Researcher: The target is pyridoxamine 5'-phosphate oxidase from Actinomycetota, possibly just one domain of it, and the binder is a nanobody.

Target sequence: MEIDEARMEVLSEQECLKLLGSVAVGRVVYTVRALPAVQPVNFVVDSGGVVFRTGEGTKFALAVRGAIVAFEADEFDLENRTGWDVTVTGHAREIHDPQEVARLRRVLRPWAPGVKEHFIRIAPEIVTGRRLVRPAVEAPAEER

Starting nanobody: EVQLVESGGGLVQAGGSLRLSCVASGIDVEKFLMAWYRQPPGNERDWVATIHRLQIDYADSVKGRFTVSRDNAKNTLYLQMNSLEPEDTATYYCWDFFSQIWGQGTLVTVSS

This is the structural model for those sequences.
Amino acid sequence: MEIDEARMEVLSEQECLKLLGSVAVGRVVYTVRALPAVQPVNFVVDSGGVVFRTGEGTKFALAVRGAIVAFEADEFDLENRTGWDVTVTGHAREIHDPQEVARLRRVLRPWAPGVKEHFIRIAPEIVTGRRLVRPAVEAPAEER
Amino acid sequence: EVQLVESGGGLVQAGGSLRLSCVASGIDVEKFLMAWYRQPPGNERDWVATIHRLQIDYADSVKGRFTVSRDNAKNTLYLQMNSLEPEDTATYYCWDFFSQIWGQGTLVTVSS
Repeated sequence: MEIDEARMEVLSEQECLKLLGSVAVGRVVYTVRALPAVQPVNFVVDSGGVVFRTGEGTKFALAVRGAIVAFEADEFDLENRTGWDVTVTGHAREIHDPQEVARLRRVLRPWAPGVKEHFIRIAPEIVTGRRLVRPAVEAPAEER
Repeated sequence: EVQLVESGGGLVQAGGSLRLSCVASGIDVEKFLMAWYRQPPGNERDWVATIHRLQIDYADSVKGRFTVSRDNAKNTLYLQMNSLEPEDTATYYCWDFFSQIWGQGTLVTVSS
């Protein structure tokens, strides 16, 4: 039965990073006291890594610095049942270079209120992603 | 390959309005982080506004006067500039963060 022509495509690292560039929110998966935890963050992809902001002294901020974490983002079209997911796993380290911080501040504006002056980069040590595709419905011969 | 082409610049009197366009190819303006910058004569580029999906942020100096929008079918980003002041005189650039590509710029001159 092949009426549903859906297939899963495994994505290259370059494709994964480009897809991450097309969305604004993902989630960091981290460990605190040996338990998994998940924190949504707004983010950008910069220099191949995932960059997000955090506040001082929160449980999340303390748990991710210097740790190996995962980051996941996705986008699904519910009507067409297509979409993609990307996971980046790697060390999360704070960015201290003032020029980098100033540049990233312009493009990574926090959604939630509060001071979030720490910029964290997740190194893309393991990058995996998949895309669920379906053949497009044939478009009209000419668009107007 | 990402290409960005700005247009719509020109001479306008203080208090006037102007709408800039940035036609993009190779990147989807609906989804990717895009920005407007401006470079006043003899100065460095200054950030004007950023748009990513539905999130739009403005520099304090233009907030309330400038509005970013887009037409996704034309893959075009717009900057509506109202209540223009002579200090808004600059070459305006659109920019794609992911690719780091800039457009060629469009000159806006605001006369007193």

Where is the site?

Modeller: It spans the target's helical stretch from Leu17 to Ser22, the adjoining loop at Val23 and Ala24, strand residues Val44 to Asp46 and Glu75, and a helix and loop from Arg103 to Trp111. Numbering is sequential along each chain, with no antibody scheme. All structures and binding changes here are computed, and none is confirmed by measurement.

Researcher: Does predicted binding go up, down or stay flat with W95V and F98D together?

Modeller: Down, sharply. In the starting CDR3, Trp95 rests on the target's Val107, and Phe98 on its Leu17 and Lys18. The variant has no reliable pose. Shrinking one aromatic and replacing the other with a charge probably removes nonpolar cover, though neither mutation can be blamed alone. The starting design remains the current lead.

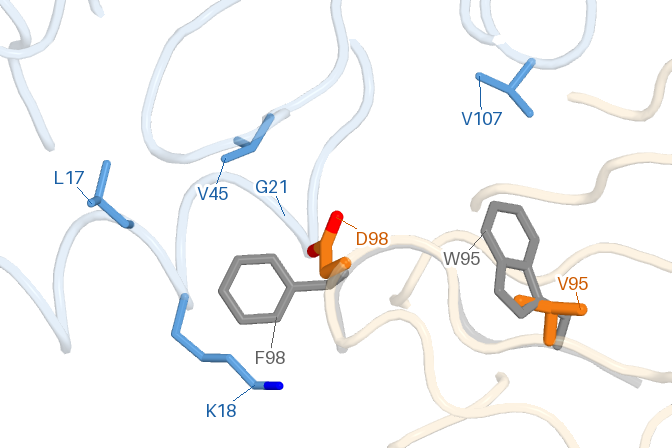
W95V and F98D near the target's Leu17, Lys18 and Val107, with old side chains gray, new ones orange and target residues blue. Only one of the repeated predictions is pictured each time, with dashes for its possible hydrogen bonds; some don't hold up in repeat predictions, and the text doesn't count them.

Researcher: Is K31Y predicted to make a better, worse or equivalent binder?

Modeller: A much worse one. Lys31 in CDR1 lies against the target's Ser22 and forms a salt bridge with its Glu75. With tyrosine, no dependable pose emerges. Losing the positive charge or fitting in a rigid ring could be the cause.

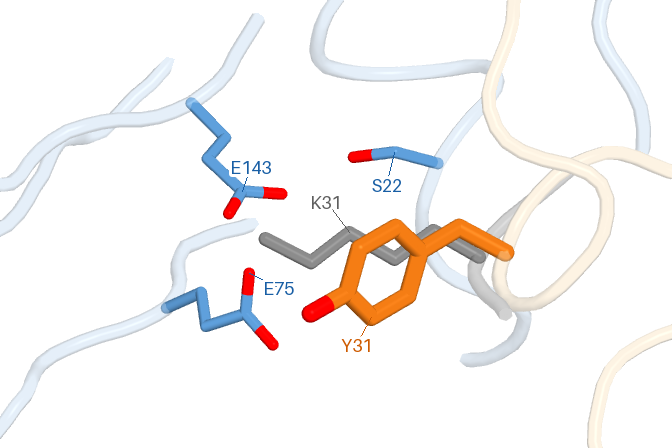
K31Y with the target's Ser22 and Glu75.

Researcher: Could Q55L cost the binder some of its modelled grip?

Modeller: No, the predicted grip tightens. Gln55 in CDR2 both touches and hydrogen-bonds to the target's Trp111. Leucine gives up the bond but keeps the packing. A nonpolar side chain plausibly suits the indole and costs less to pull out of water. This variant becomes the current lead.

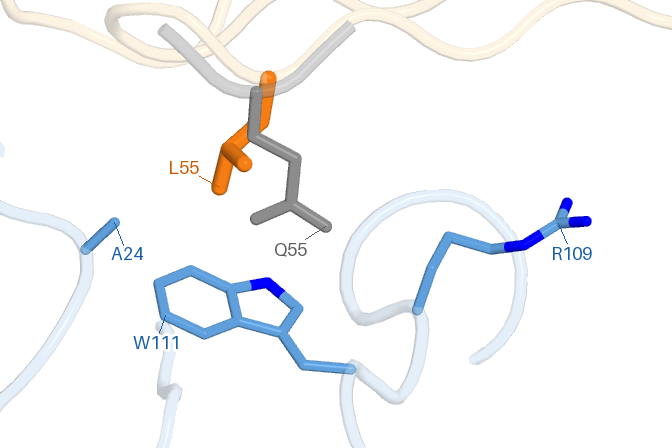
Q55L with the target's Ala24, Arg109 and Trp111.

Researcher: Weaker or stronger in the predictions: the binder with H52G?

Modeller: Far weaker. His52 in CDR2 sits against the target's Ala24, and the glycine variant cannot be placed with confidence. Removing the side chain probably leaves a gap and may loosen the loop.

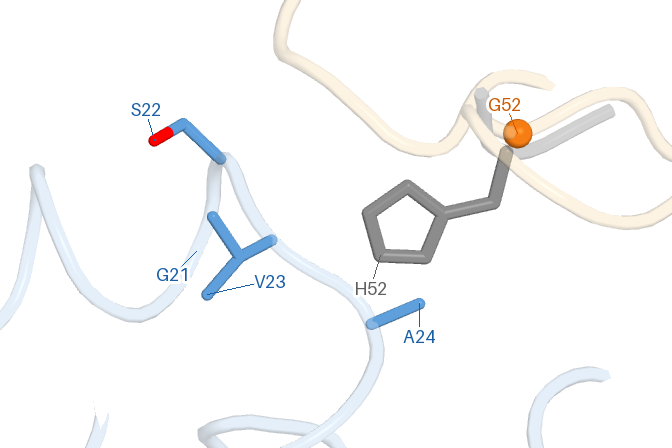
H52G, laid onto the earlier design's pose, beside the target's Gly21 to Ala24.

Researcher: Is a variant with G26K and L55F expected to bind more tightly than the current lead?

Modeller: No, predicted binding is weaker. In CDR1, Gly26 only grazes the target's Lys18, while Lys26 makes a backbone hydrogen bond to it. Phe55 lies on the target's Arg109 instead of Trp111, and the binder's Leu54 picks up the target's Ala24. Leaving Trp111 may outweigh those gains, but the mutations' effects cannot be separated.

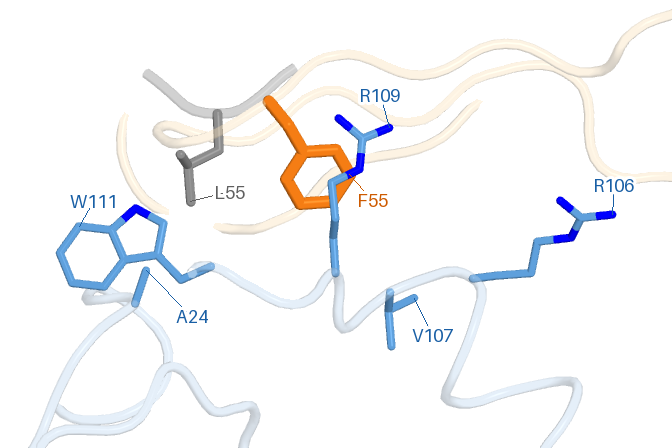
L55F with the target's Ala24, Arg109 and Trp111.

Researcher: Does F97R show enhanced predicted affinity over the current lead?

Modeller: No, greatly diminished. Phe97 in CDR3 covers the target's Val44, Asp46 and Val107. Arginine might seem a partner for Asp46, yet the variant finds no convincing pose. A long, charged side chain may be ill suited between those valines, with the target's Arg103 nearby.

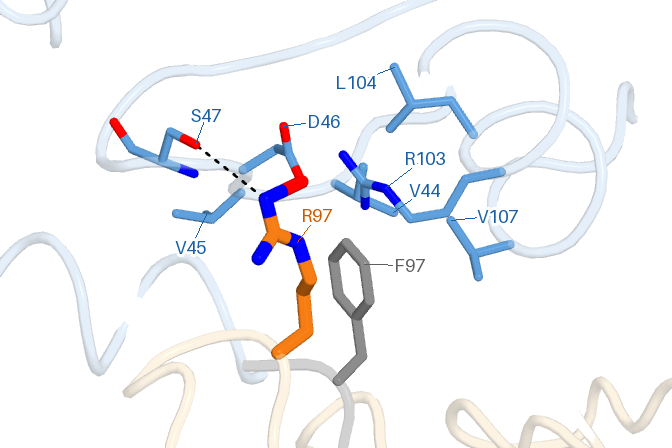
F97R with the target's Val44, Asp46, Arg103 and Val107.

Researcher: Up, down or flat for predicted binding with R53T?

Modeller: Down, by a lot. Arg53 in CDR2 hydrogen-bonds to the backbone of the target's Ser22 and forms a salt bridge with its Glu75. The threonine variant has no trustworthy pose, presumably because a short, neutral side chain cannot supply those links.

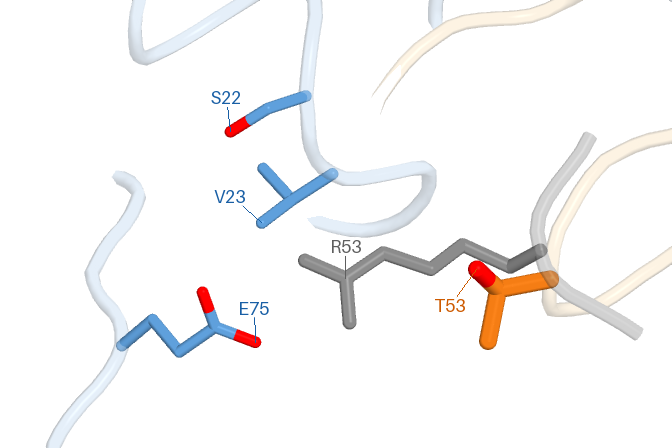
R53T, laid onto the earlier design's pose, with the target's Ser22, Val23 and Glu75.

Researcher: How do T50S and H52Q together fare in the predictions: better, worse or equivalent?

Modeller: Better. In CDR2, Thr50 brushes the target's Arg106, and Ser50 brushes both Arg106 and Val107. Gln52 keeps histidine's contact with the target's Ala24 and adds hydrogen bonds to the backbone of Gly21 and Val23. The binder's Trp47, Phe97 and Phe98 also gain packing on the target's Arg109, Leu104 and Val45, respectively. A flexible amide reaching the backbone is an appealing explanation, but serine may contribute too. Both mutations join Q55L in the current lead.

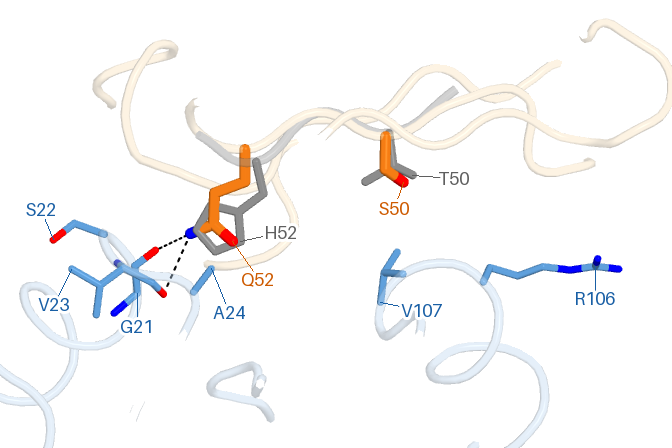
T50S and H52Q with the target's Gly21 to Ala24, Arg106 and Val107.

Researcher: Could F97Q loosen the modelled grip?

Modeller: No, it is predicted to tighten greatly. Phe97 lies across the target's Val44, Asp46, Leu104 and Val107. Gln97 keeps only the Val44 packing but hydrogen-bonds to the backbone of Val45. The binder's Gln100 also gains a hydrogen bond to the target's Asp46, and its Asp57 a salt bridge with the target's Arg109. A neutral amide seems to satisfy the strand's backbone as a ring cannot, without arginine's charge. F97Q is carried into the current lead.

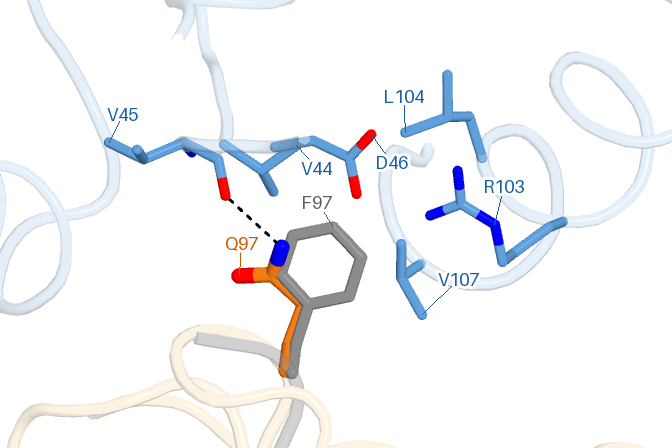
F97Q with the target's Val44 to Asp46, Leu104 and Val107.

Researcher: With S50Y, is predicted binding weaker or stronger?

Modeller: Weaker. Ser50 scarcely meets the target's Arg106 and Val107, whereas tyrosine leans on its Arg109. The binder's Gln97 gains contact with Val107, but its Asp57 stops packing against Arg109. The ring may be crowding a useful neighbour.

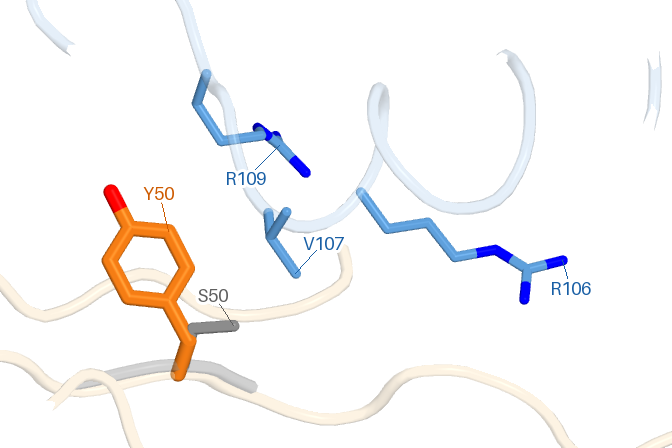
S50Y with the target's Arg106, Val107 and Arg109.

Researcher: Is the S50D variant expected to bind more tightly than the current lead?

Modeller: No, predicted binding is far weaker. Aspartate swaps serine's glancing contacts for a salt bridge with the target's Arg109. The binder's Gly26, Lys31 and Gln97 also gain contacts with the target's Lys18, Glu75 and Val107, respectively. These gains do not explain the drop. Partly burying a charge may cost more than the bridge returns.

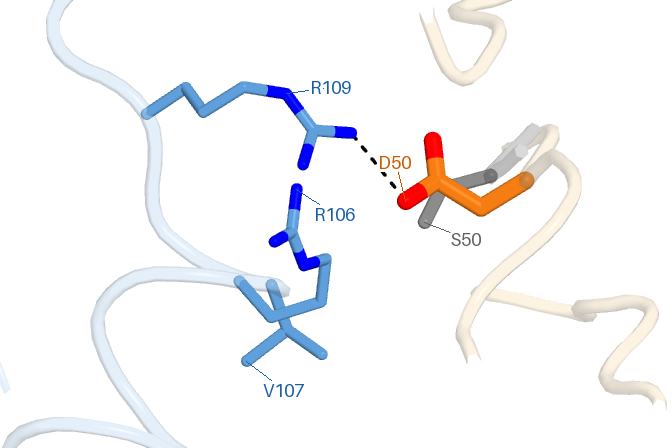
S50D with the target's Arg106, Val107 and Arg109.

Researcher: Is predicted affinity enhanced by L55Q with Q97F?

Modeller: No, heavily diminished. Both restore starting residues. Gln55 regains its hydrogen bond to the target's Trp111, and the binder's Lys31 pairs with Glu75. Phe97 covers the target's Val44, Asp46 and Val107, but the bond to the Val45 backbone goes, as does the one from the binder's Gln100 to Asp46. This agrees with the earlier single mutations at both positions.

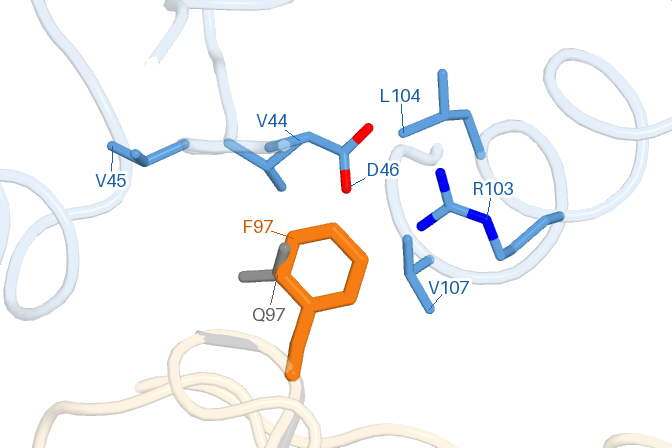
Q97F with the target's Val44 to Asp46 and Val107.

Researcher: Does R53S send predicted binding up, down or leave it flat?

Modeller: Steeply down. Arginine's links to the target's Ser22 and Glu75 vanish, and serine makes no lasting contact. The binder's Gln52 also loses both backbone hydrogen bonds, and its Asp57 loses the bridge to the target's Arg109, despite gains at binder positions 26, 31 and 97. Arg53 appears to hold the rest of CDR2 in place.

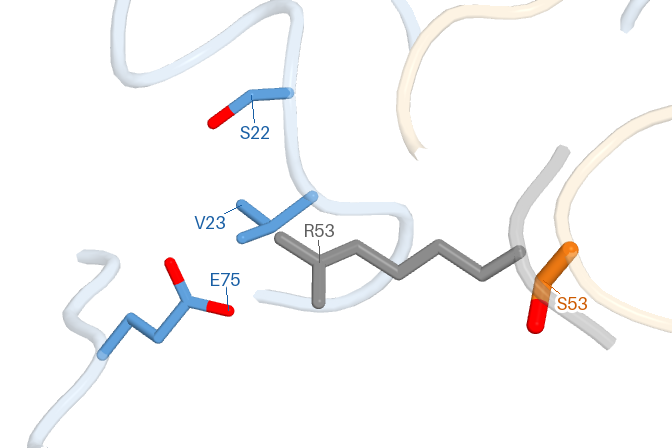
R53S with the target's Ser22, Val23 and Glu75.

Researcher: Would S50R with Y58K be modelled as a better, worse or equivalent binder?

Modeller: Worse. Where serine only skims the surface, Arg50 presses on the target's Val107 and hydrogen-bonds to its backbone. Binder position 58 has no steady contact as either residue. The binder's Gly26 gains a backbone bond to the target's Lys18, but framework residue Trp47 loses the target's Arg109. Bulk and positive charge near the target's arginines may be unfavorable, though Y58K could matter indirectly.

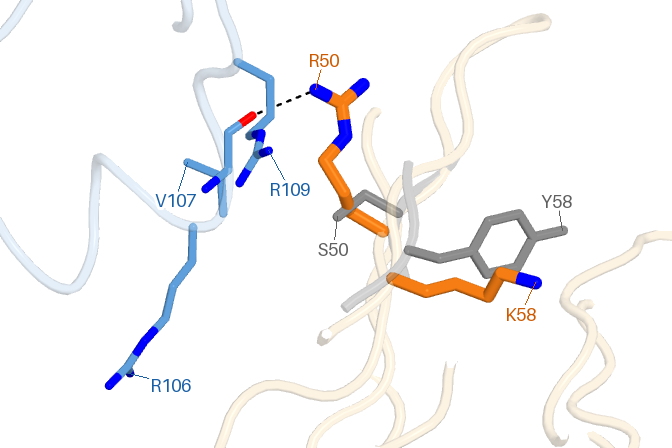
S50R and Y58K with the target's Arg106, Val107 and Arg109.

Researcher: Could F32Q and Q97M cost some predicted grip?

Modeller: Yes, it loosens substantially. Phe32 in CDR1 lies over the target's Lys18, Gly21 and Ser22, which glutamine hardly reaches. Met97 contacts the target's Val44, Asp46 and Val107 but lacks the hydrogen bond to Val45. The binder's Lys31 regains its bridge to Glu75. Either the lost ring or the lost amide could account for the decline.

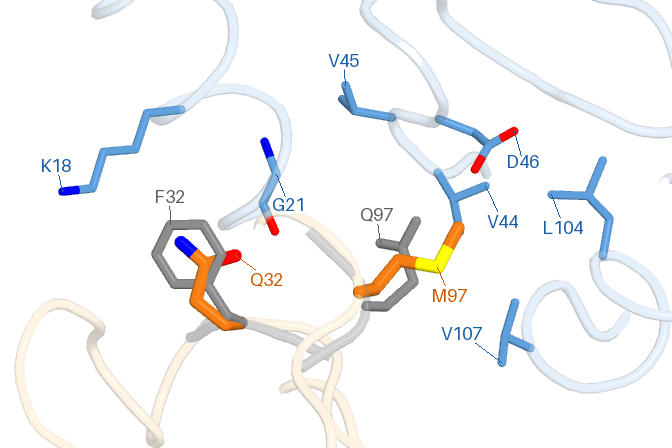
F32Q and Q97M with the target's Lys18, Gly21, Val44 to Asp46 and Val107.

Researcher: Is the binder with L33R and L55F predicted to be weaker or stronger?

Modeller: Much weaker. Leu33 in CDR1 rests on the target's Val107, while arginine reaches Val44 and hydrogen-bonds to the Val107 backbone. Phe55 stays on the target's Trp111, as leucine does. The binder's Gln97 gains Val107, and its Trp47 loses the target's Arg106. Placing a charge among valines is a likely cost, but L55F is not tested alone.

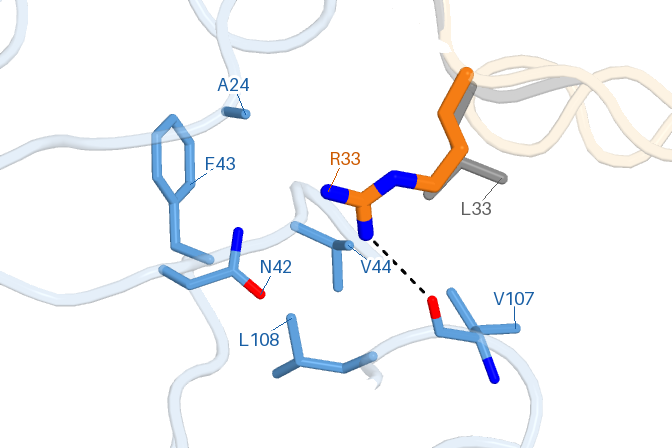
L33R with the target's Val44, Val107 and Leu108.

Researcher: Is R53Y expected to bind more tightly than the current lead?

Modeller: No, predicted binding is much weaker. Tyrosine holds no stable contact in place of arginine's links to the target's Ser22 and Glu75. The binder's Gln52 loses its bond to the target's Gly21, and its Trp47 comes off Arg109, although binder positions 26, 31 and 97 again gain contacts. With threonine and serine also faring badly, size alone seems no substitute for arginine's charge and hydrogen bonding.

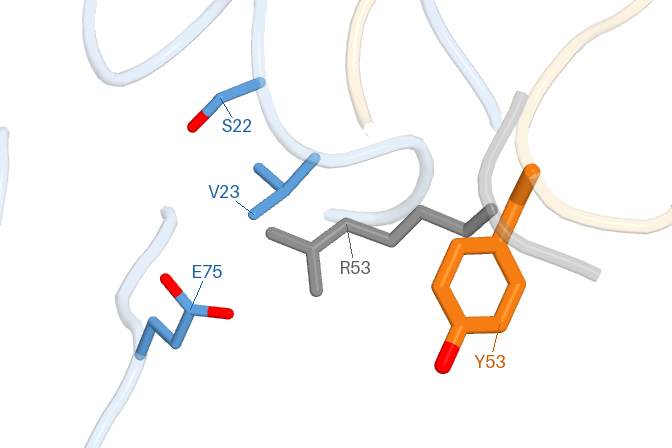
R53Y with the target's Ser22, Val23 and Glu75.

Researcher: Which design comes out best overall?

Modeller: The one carrying T50S, H52Q, Q55L and F97Q. It is predicted to bind far better than the start, with a confidently modelled interface.

Final nanobody: EVQLVESGGGLVQAGGSLRLSCVASGIDVEKFLMAWYRQPPGNERDWVASIQRLLIDYADSVKGRFTVSRDNAKNTLYLQMNSLEPEDTATYYCWDQFSQIWGQGTLVTVSS

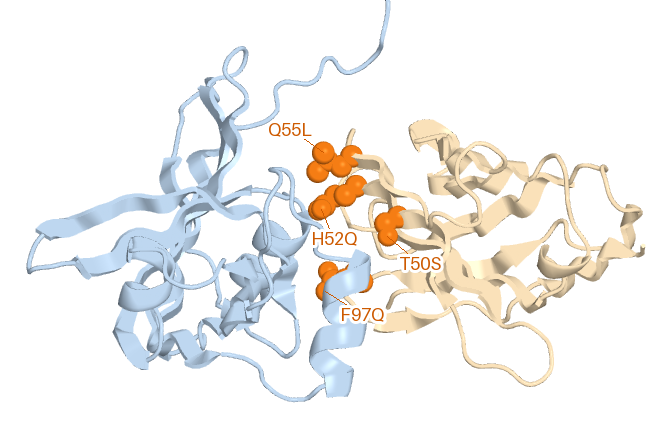
The final complex, with the target pale blue, the binder pale orange and side chains that differ from the start as orange spheres.

Researcher: What does this target want from a binder?

Modeller: The predictions favor polar side chains that reach its backbone: Arg53 for the target's Ser22, along with the Glu75 salt bridge, Gln97 for its Val45, and Gln52 for its Gly21 and Val23. They also favor Leu55 against the target's Trp111 and a small, neutral residue at binder position 50, leaving Trp47 and Asp57 to meet the target's Arg109.

The binder's Phe32 and Phe98 cover the helix around the target's Lys18, and its Leu33 and Trp95 cover Val107. These look worth keeping nonpolar, although each changes only in a paired variant. Lys31 is worth keeping too, even though its salt bridge is absent from the best design.

The predictions argue against replacing Arg53, tyrosine at 31, glycine at 52, bulk or charge at 50, and arginine or phenylalanine at 97. Extra contacts alone are a poor guide, since several variants gain a salt bridge or hydrogen bond and are still predicted to bind more weakly.